A tryptophan flanked by arginine and lysine side chains marks this site on glutathione S-transferase GST-6.0, from Gammaproteobacteria. Nearby lie a loop carrying valine and phenylalanine and a patch of tyrosine and leucines. The binder is a 79-residue helical miniprotein. All structures and effects here come from a prediction model and may not reflect real binding.

Target: MKLYDYAAAPNPRRVRIFLAEKNIEIETVQIDLAKLEQKSEAFLKLSPLGEVPLLQLDDGTCISQVHAICRYIEEVYPENPLLGRTPLEKALVESSNHQLNMNGIVAVADGFRNANPVFAGRALPGPNSYAQIPALAERGLLRVDHLFRDLDAHFANSEFVIGDYFSVADITAFTTIGFARWIKKKIPEDCVNLQRWYDQVNARPSAKA

Starting binder: SEEEKEIVEENFQEIYNIFAMMVFYYKQDRSLFEFGKEEFKKLLEEFARELVEFFNEDSPVKIDEEKFLEKLRELMKKL

Structure prediction before any mutation:
């Protein structure tokens, strides 16, 4: 199987960190978007929306969406689980990971695409044009502020998102903080617990994947 | 120092890749955009200045904004 990837994008990074934490090496095809070449056109035949990450299986089946890719990989490679170790832990990880995707990744995307004029008519990616909604950009920024405070309070008494268990929820939170820089948001100086958690995760070898 | 050179290069490359992605999607989806390539280039440069300025606020060493814009303009010539 092979992973179609782009180094800057937050969602492919989530899959790279996931694979690195599990010590899994698979063929990675870096899409060089700066070259705008035929290789990128071949990728668009597999993914007409140009979406990354994309996991292609040996039989040609393509799997999109970070959570779906991670679920498939963990089903095939159950060692070093990141989706949870027990039925309850799996539920808690999925609940937190979903919340972080909605309150983090999506909130940042709202701030990124709904304010800057460069995205006029392109407030969402894909084949349909959507007008910008400036109030969504404003709410996205506010939601990120609230998320940073909520995470800071959480990490006062928890090593990771789910207790002492590093999981896909930590990967989502970690990549959200990197993505938030695109809307000029960084960890506030008074969020000392969030900063401590971030530094710990950033020190893991997988953070450089 | 070597650490400072690495920080500047990492920040430069991170910002550059964001804008390369935006140029790629403009070319792919050009018919869906409300404006032509000259207005796109203008808006992209304005946004790049804002983002470079933000990254530089916390960096001990600063990205050269005009050098960054020069690289971005080279990329946009492919449009």
């Amino acid at each position: 199987m092979k992973l179609y990837d782009y180094a800057a994008a937050p969602n492919p990074r989530r899959v790279r960190i996931f694979l690195a934490e599990k010590n899994i090496e698979i063929e990675t095809v870096q899409i060089d978007l700066a070259k705008l070449e035929q290789k990128s056109e071949a990728f668009l035949k597999l993914s007409p929306l140009g979406e990354v990450p994309l996991l292609q299986l040996d039989d040609g089946t393509c799997i999109s969406q970070v959570h779906a890719i991670c679920r498939y990989i963990e089903e095939v490679y159950p060692e070093n689980p990141l989706l949870g170790r027990t039925p309850l832990e799996k539920a808690l990880v999925e609940s937190s990971n979903h919340q972080l995707n909605m309150n983090g990744i999506v909130a940042v995307a709202d701030g990124f695409r709904n304010a800057n004029p460069v995205f006029a008519g392109r407030a969402l990616p894909g084949p349909n044009s959507y007008a910008q909604i400036p109030a969504l950009a404003e709410r996205g920024l506010l939601r990120v502020d609230h998320l940073f405070r909520d995470l800071d309070a959480h990490f006062a008494n928890s090593e990771f998102v789910i207790g002492d268990y590093f999981s896909v929820a930590d990967i989502t939170a970690f990549t959200t903080i990197g993505f938030a820089r695109w809307i000029k948001k960084k960890i506030p100086e008074d969020c000392v617990n969030l900063q401590r958690w971030y530094d710990q995760v950033n020190a893991r070898p997988s953070a450089k994947a | 120092s070597e650490e400072e050179k690495e920080i500047v290069e990492e920040n430069f490359q991170e910002i550059y890749n964001i804008f390369a992605m935006m140029v790629f999607y403009y070319k792919q989806d050009r018919s869906l955009f409300e404006f032509g390539k000259e207005e796109f280039k203008k808006l992209l440069e304005e946004f790049a200045r804002e983002l470079v300025e933000f990254f530089n606020e916390d960096s001990p060493v600063k990205i050269d904004e005009e050098k960054f814009l020069e690289k971005l303009r080279e990329l946009m010539k492919k449009l």

Each design is compared with its parent, the best so far. Mutated residues are the binder's, and the partners they touch are the target's.

The first design changes Phe54 to Glu and Phe55 to Trp in the second helix. Both rings lie against Arg181, and Phe54 also covers Lys184 and Lys186. Introducing the pair is predicted to lower binding. Trp55 still meets Arg181, but Glu54 reaches only Lys184. Complementary charge may be a poor exchange for a ring across those long side chains.

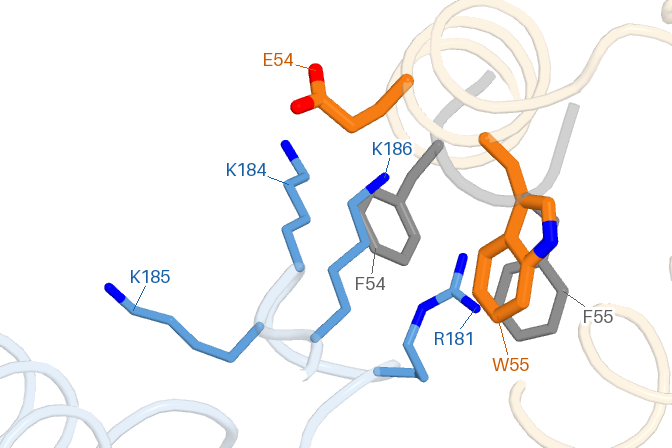
Phe54 to Glu and Phe55 to Trp near Arg181, Lys184 and Lys186, with old side chains gray, new ones orange and target residues blue. Here and below, any dashes link polar atoms that lie close in one sampled model; a bond that most other predictions lack is treated as absent in the text.

Next come Leu51 to Lys and Lys78 to Tyr. Leu51 rests on Trp182, while Lys78, in the third helix, touches Leu36 and hydrogen-bonds to the Ala34 backbone. The modelled outcome is a destabilized complex. Lys51 finds the Trp182 backbone but brings charge into an already basic patch, a plausible cost, and Tyr78 only grazes the target.

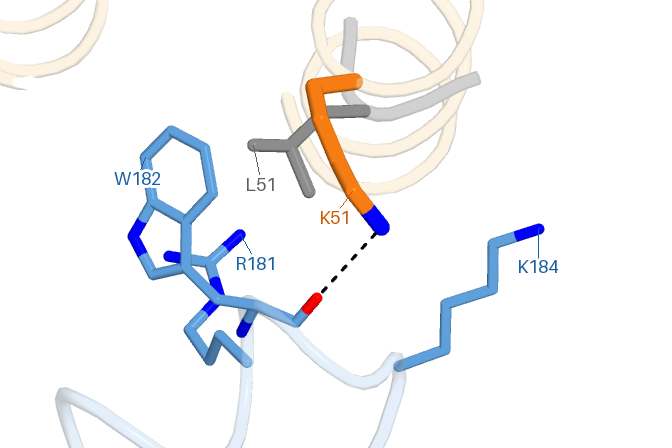
Leu51 to Lys beside the target's Arg181, Trp182 and Lys184.

Met22 to Ile, in the first helix, is paired with Phe33 to Tyr in the following loop. Met22 contacts Val118 and Phe119, and Phe33 leans on Arg122. Put simply, the binder is predicted to stick more tightly, and this becomes the parent. Ile22 keeps Phe119 and Tyr33 keeps Arg122. No new contact explains the gain, though isoleucine's lower flexibility may help.

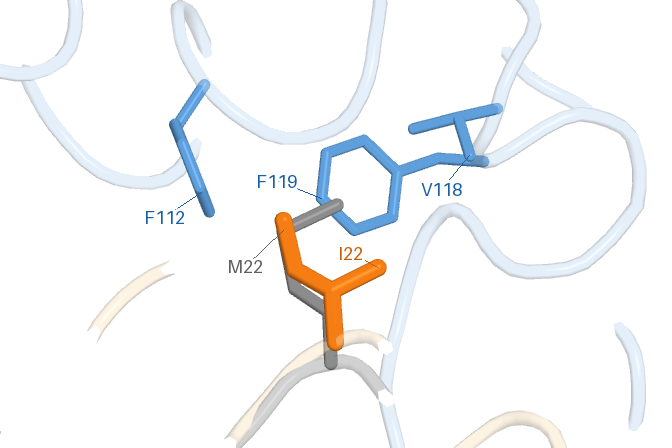
Met22 to Ile near the target's Phe112, Val118 and Phe119.

On this parent, one design tries Glu14 to Trp and Leu32 to Phe. Glu14 forms a salt bridge with Arg181; Leu32 sits against Arg122 and Pro127, with a backbone hydrogen bond to Ser129. Carrying both, the binder is expected to attach less firmly. Trp14 reaches Ala8 and Trp182, and Phe32 extends to Asn128, but the salt bridge and hydrogen bond disappear, perhaps outweighing the added surface.

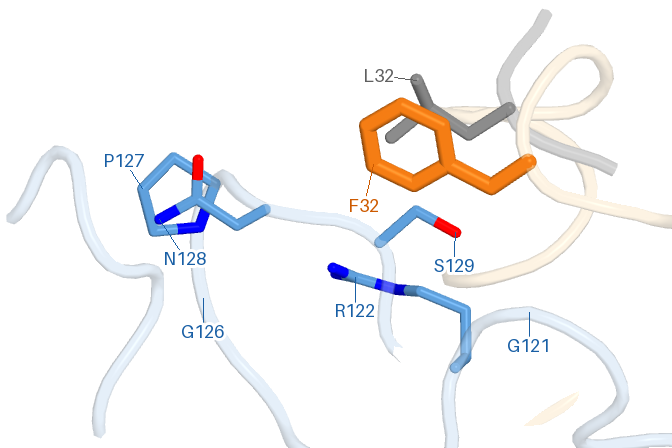
Leu32 to Phe against the target's Arg122, Pro127, Asn128 and Ser129.

Another combines Glu6 to Gln, Phe24 to Tyr, Leu32 to Ala and Leu75 to Asp. Glu6 has no steady partner, Phe24 touches Leu33 and Ser40, Leu32 holds the Pro127 loop, and Leu75 meets Ala34. Introducing these should, by prediction, weaken binding. Tyr24 stays on Leu33, but Ala32 scarcely reaches the target and Asp75, like Gln6, has no steady contact. Lost leucine packing is a likely contributor.

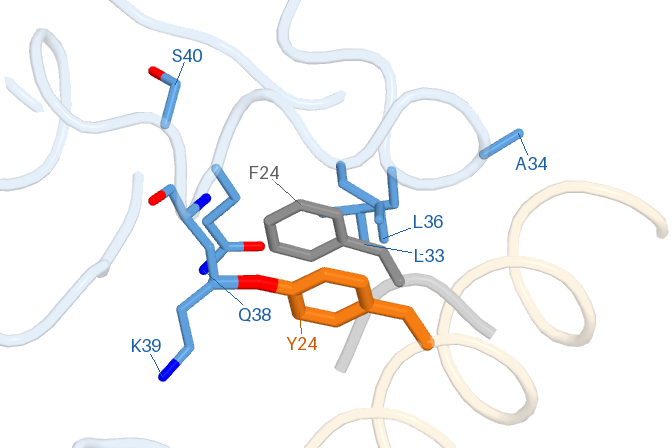
Phe24 to Tyr near the target's Leu33, Leu36 and Lys39.

Phe55 to His and Asp58 to Glu alter a ring on Arg181 and an acid bridging Arg181 and Lys186. The computed stability of the complex is about unchanged, and the parent stays. His55 only brushes Arg181, while Glu58 keeps the Lys186 salt bridge, so this edge appears to have some latitude.

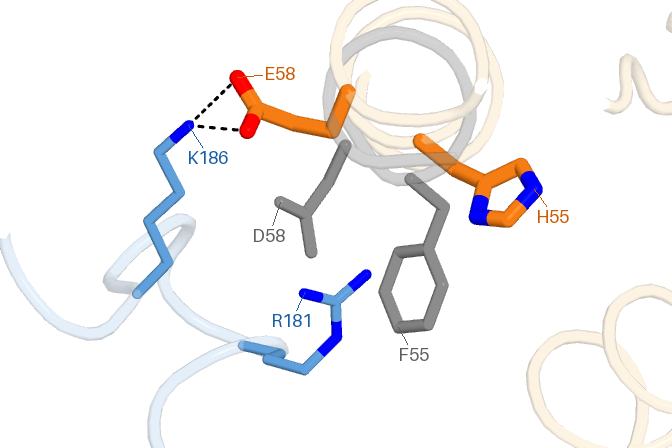
Asp58 to Glu and Phe55 to His beside the target's Arg181 and Lys186.

Now Met21 to Leu, Phe24 to Trp, Tyr33 to Glu and Phe54 to Gln arrive together. The old residues contact, respectively, Tyr6 and Trp182, Leu33 and Ser40, Arg122, and the basic cluster around Lys184. In short, the predicted grip is far looser. Leu21 and Trp24 both lie on Leu33, Glu33 loses the target, and Gln54 hydrogen-bonds to the backbone of Arg181 and Trp182. Removing the rings at 33 and 54 may matter, but no mutation is isolated.

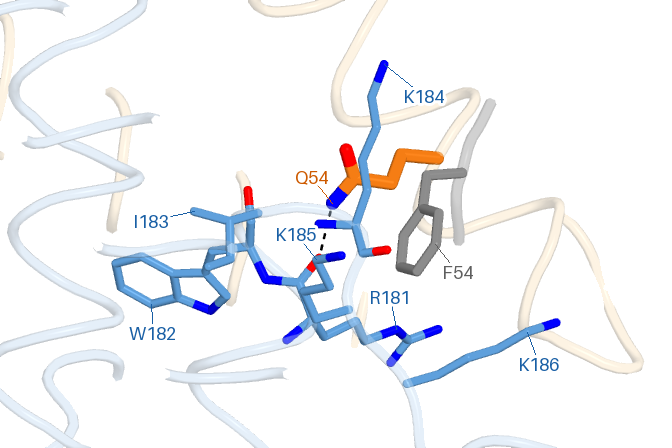
Phe54 to Gln among the target's Arg181, Trp182, Lys184 and Lys186.

Phe54 to Arg, with Leu75 to Lys, replaces the ring over the basic cluster and the leucine on Ala34. With these, the modelled binder attaches less firmly. Arg54 retains only Lys184, Lys75 barely makes contact, and the binder's Leu51 leaves Trp182. Neither charge seems to substitute for phenylalanine at 54.

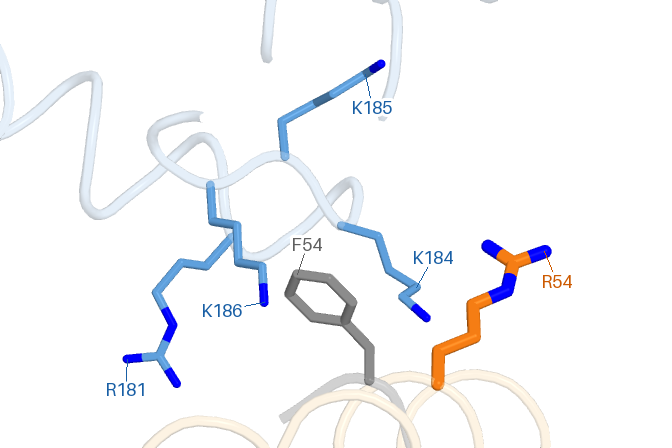
Phe54 to Arg facing the target's Arg181, Lys184 and Lys186.

The next design makes Met21 to Lys, Phe24 to Leu, Glu50 to Phe and Asp58 to Glu. Met21 spans Tyr6 and Trp182, Phe24 lies on Leu33, Glu50 pairs with Lys184, and Asp58 with Arg181 and Lys186. Introducing them is predicted to lower binding sharply. The binder shifts position: Lys21 loses Trp182, Leu24 moves to Leu36, and Phe50 and Glu58 pack without salt bridges. Charge at the hydrophobic position 21 and the lost ion pairs are both plausible causes.

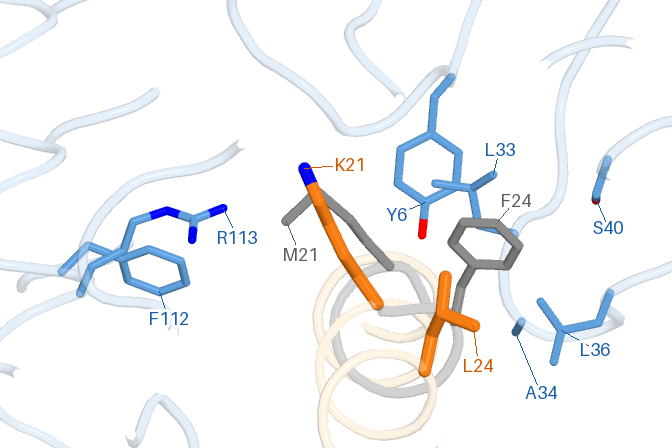
Met21 to Lys and Phe24 to Leu near the target's Tyr6, Leu33 and Leu36.

Asn17 to Asp comes with Leu43 to Asn. Asn17 touches Tyr6 and Ala8, with a backbone hydrogen bond to the former; Leu43 touches Pro117 and Val118. The predicted outcome is an essentially unchanged complex, so neither is kept. Asp17 retains only Ala8, while Asn43 keeps both partners, suggesting that these positions tolerate polar side chains.

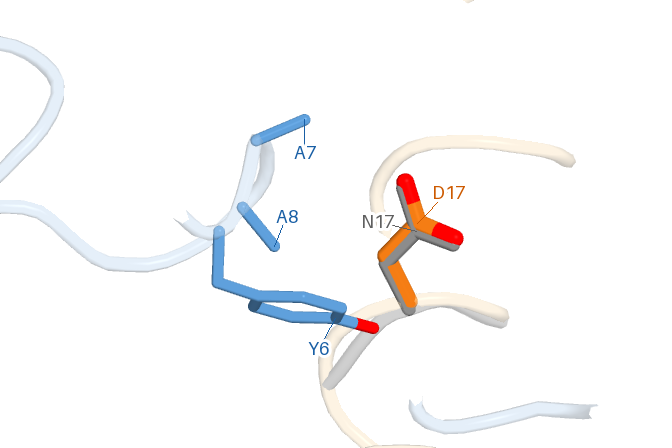
Asn17 to Asp beside the target's Tyr6 and Ala8.

Ile22 to Val shortens the side chain on Phe119, and Phe54 to Met replaces the ring over the basic cluster. Put simply, this binder is expected to stick less tightly. Val22 touches both Val118 and Phe119, but Met54 keeps only Lys184, and the binder's Leu51 again leaves Trp182. Position 54 may need a broad, flat shape as well as hydrophobicity.

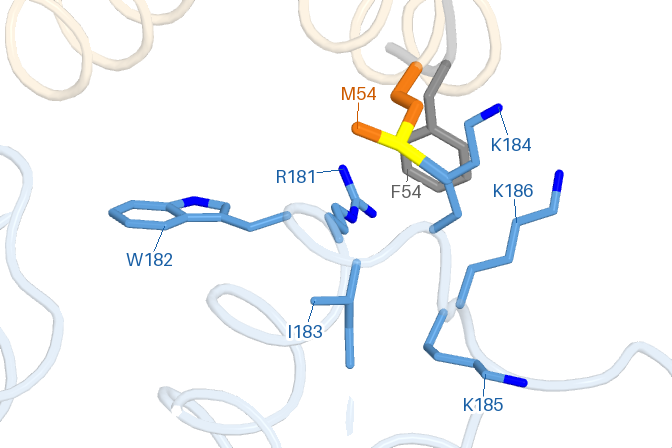
Phe54 to Met near the target's Arg181, Trp182, Lys184 and Lys186.

Then come Ala20 to Met, Met21 to Leu, Gln28 to Ala and Phe35 to Ile. Ala20 skims Tyr6 and Ala34, Met21 spans Tyr6 and Trp182, Gln28 touches Leu44, and Phe35 rests on Val118. Carrying these, the binder is predicted to attach more firmly, and it becomes the parent. Leu21 and Ile35 preserve the old contacts, Met20 hardly touches, and Ala28 meets Lys39. The binder's Asp29 gains a salt bridge to Lys39, possibly given room by the smaller alanine. Leu21 also appeared in a much poorer design, so its setting seems to matter.

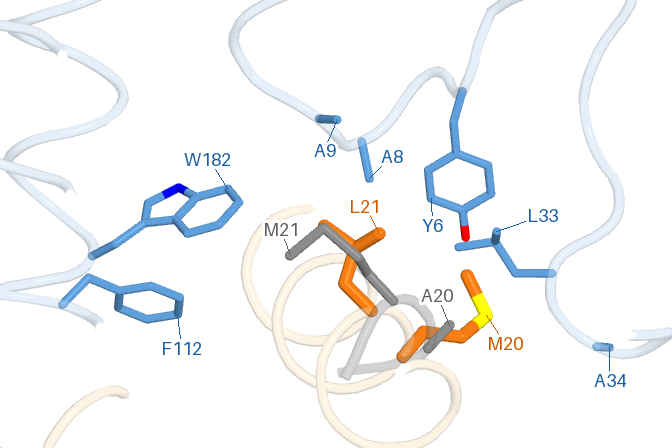
Met21 to Leu and Ala20 to Met near the target's Tyr6, Ala34 and Trp182.

From here, Tyr33 to Asp, Glu34 to Met, Ile35 to Tyr and Glu50 to Tyr are made together. The first three line Arg122, Ala120 and Gly121, and Val118, with Glu34 making a main-chain hydrogen bond to Ala120; Glu50 pairs with Lys184. Introducing them lowers predicted binding greatly. Asp33 bridges to Arg122 and Tyr35 hydrogen-bonds to the Pro117 backbone, but Met34 loses the main-chain bond and Tyr50 has no steady partner. The binder's Asp29 also loses Lys39. The new polar contacts apparently cannot repay these losses.

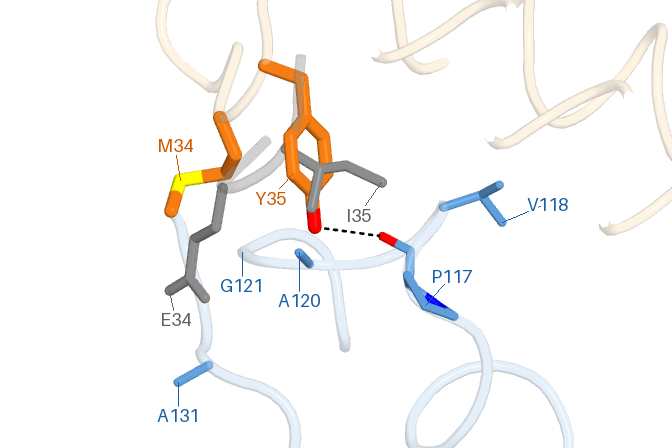
Glu34 to Met and Ile35 to Tyr along the target's Pro117, Val118, Ala120 and Gly121.

Tyr25 to Val and Phe40 to Tyr change a residue grazing Arg113 and one lying on Val118. The computed outcome is a less stable complex. Both positions keep their partners, although the binder's Ile35 comes off Val118. The contacts explain little; a hydroxyl may fit this nonpolar corner poorly, or Tyr25 may support the binder's fold.

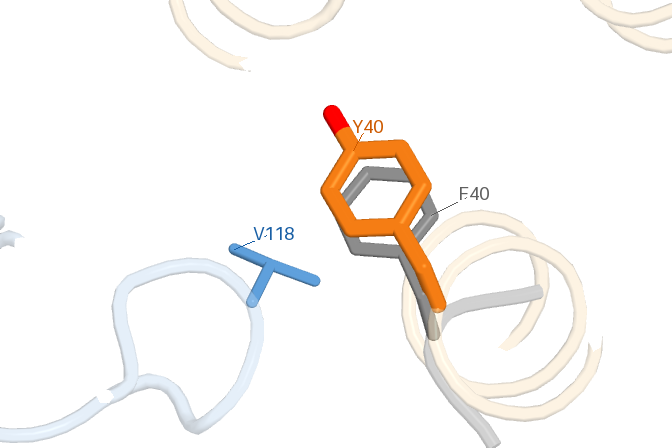
Phe40 to Tyr beside the target's Val118.

Phe24 to Leu and Glu34 to Ala trim a ring on the target's Leu33 and Ala34 and an acid beside Ala120 and Gly121. In plain terms, the binder is predicted to stick about as before, and the parent stands. Leu24 settles among Tyr6, Leu33 and Leu36. The binder's new Ala34 keeps the main-chain bond to Ala120, which suggests the glutamate side chain is dispensable.

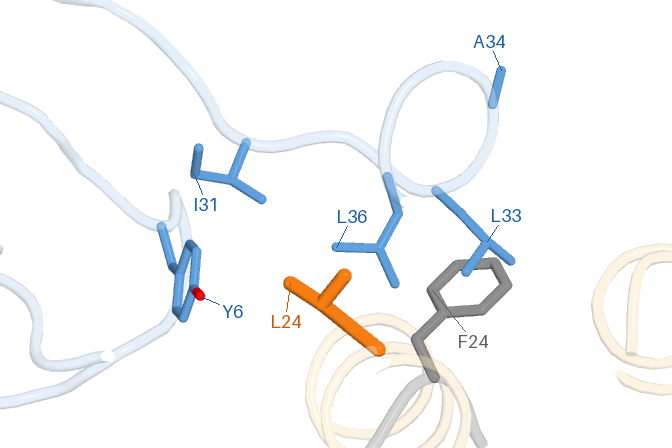
Phe24 to Leu among the target's Tyr6, Leu33 and Leu36.

Another design makes Phe24 to Gln, Ala28 to Gln, Phe47 to Tyr and Phe55 to Met. The old residues touch, respectively, Leu33 and Ala34, Lys39, Phe112 and Asn116, and Arg181. With these, the binder is expected to attach about as firmly, and none is retained. Both glutamines hydrogen-bond to Tyr6, Tyr47 adds a bond to the Trp182 backbone, and Met55 stays on Arg181. Loss of the salt bridge from the binder's Asp29 to Lys39 may offset those gains.

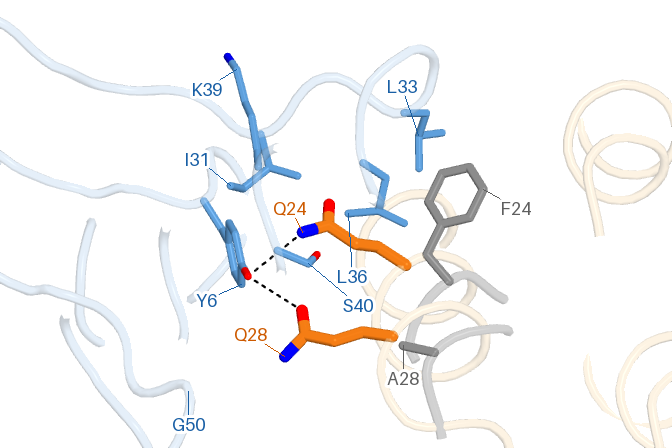
Phe24 to Gln and Ala28 to Gln near the target's Tyr6, Leu33 and Lys39.

The best design overall, confidently modelled and predicted to bind better than the start, carries Ala20 to Met, Met21 to Leu, Met22 to Ile, Gln28 to Ala, Phe33 to Tyr and Phe35 to Ile.

Its sequence: SEEEKEIVEENFQEIYNIFMLIVFYYKADRSLYEIGKEEFKKLLEEFARELVEFFNEDSPVKIDEEKFLEKLRELMKKL

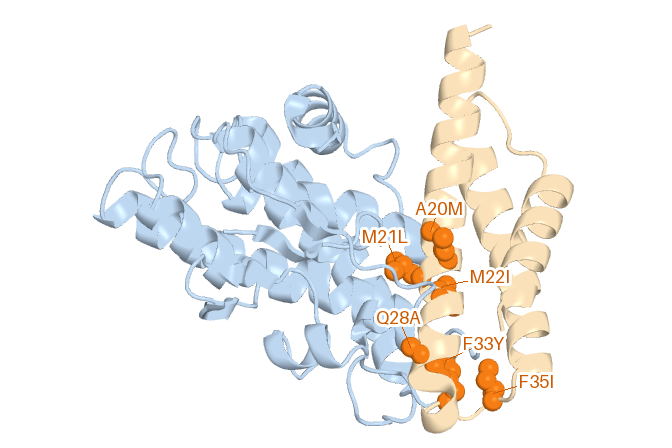
The final complex, target pale blue and binder pale orange, with side chains that differ from the start as orange spheres.

For this target, the predictions favor aliphatic side chains at binder positions 18, 21 and 51 around Trp182, and nonpolar ones at 22, 35 and 40 against Val118 and Phe119. They favor phenylalanine at 54 over the basic cluster, with acids at 50 and 58 alongside. The loop bearing Arg122 is best met by an acid at 29, leucine at 32, an aromatic ring at 33 and a main-chain hydrogen bond from 34. Positions 17, 24, 43 and 55 look more forgiving. Since mutations always came in groups, the cautions are inferences: avoid lysine at 21 or 51, acids at 33, aromatics at 50, and giving up the ring at 54.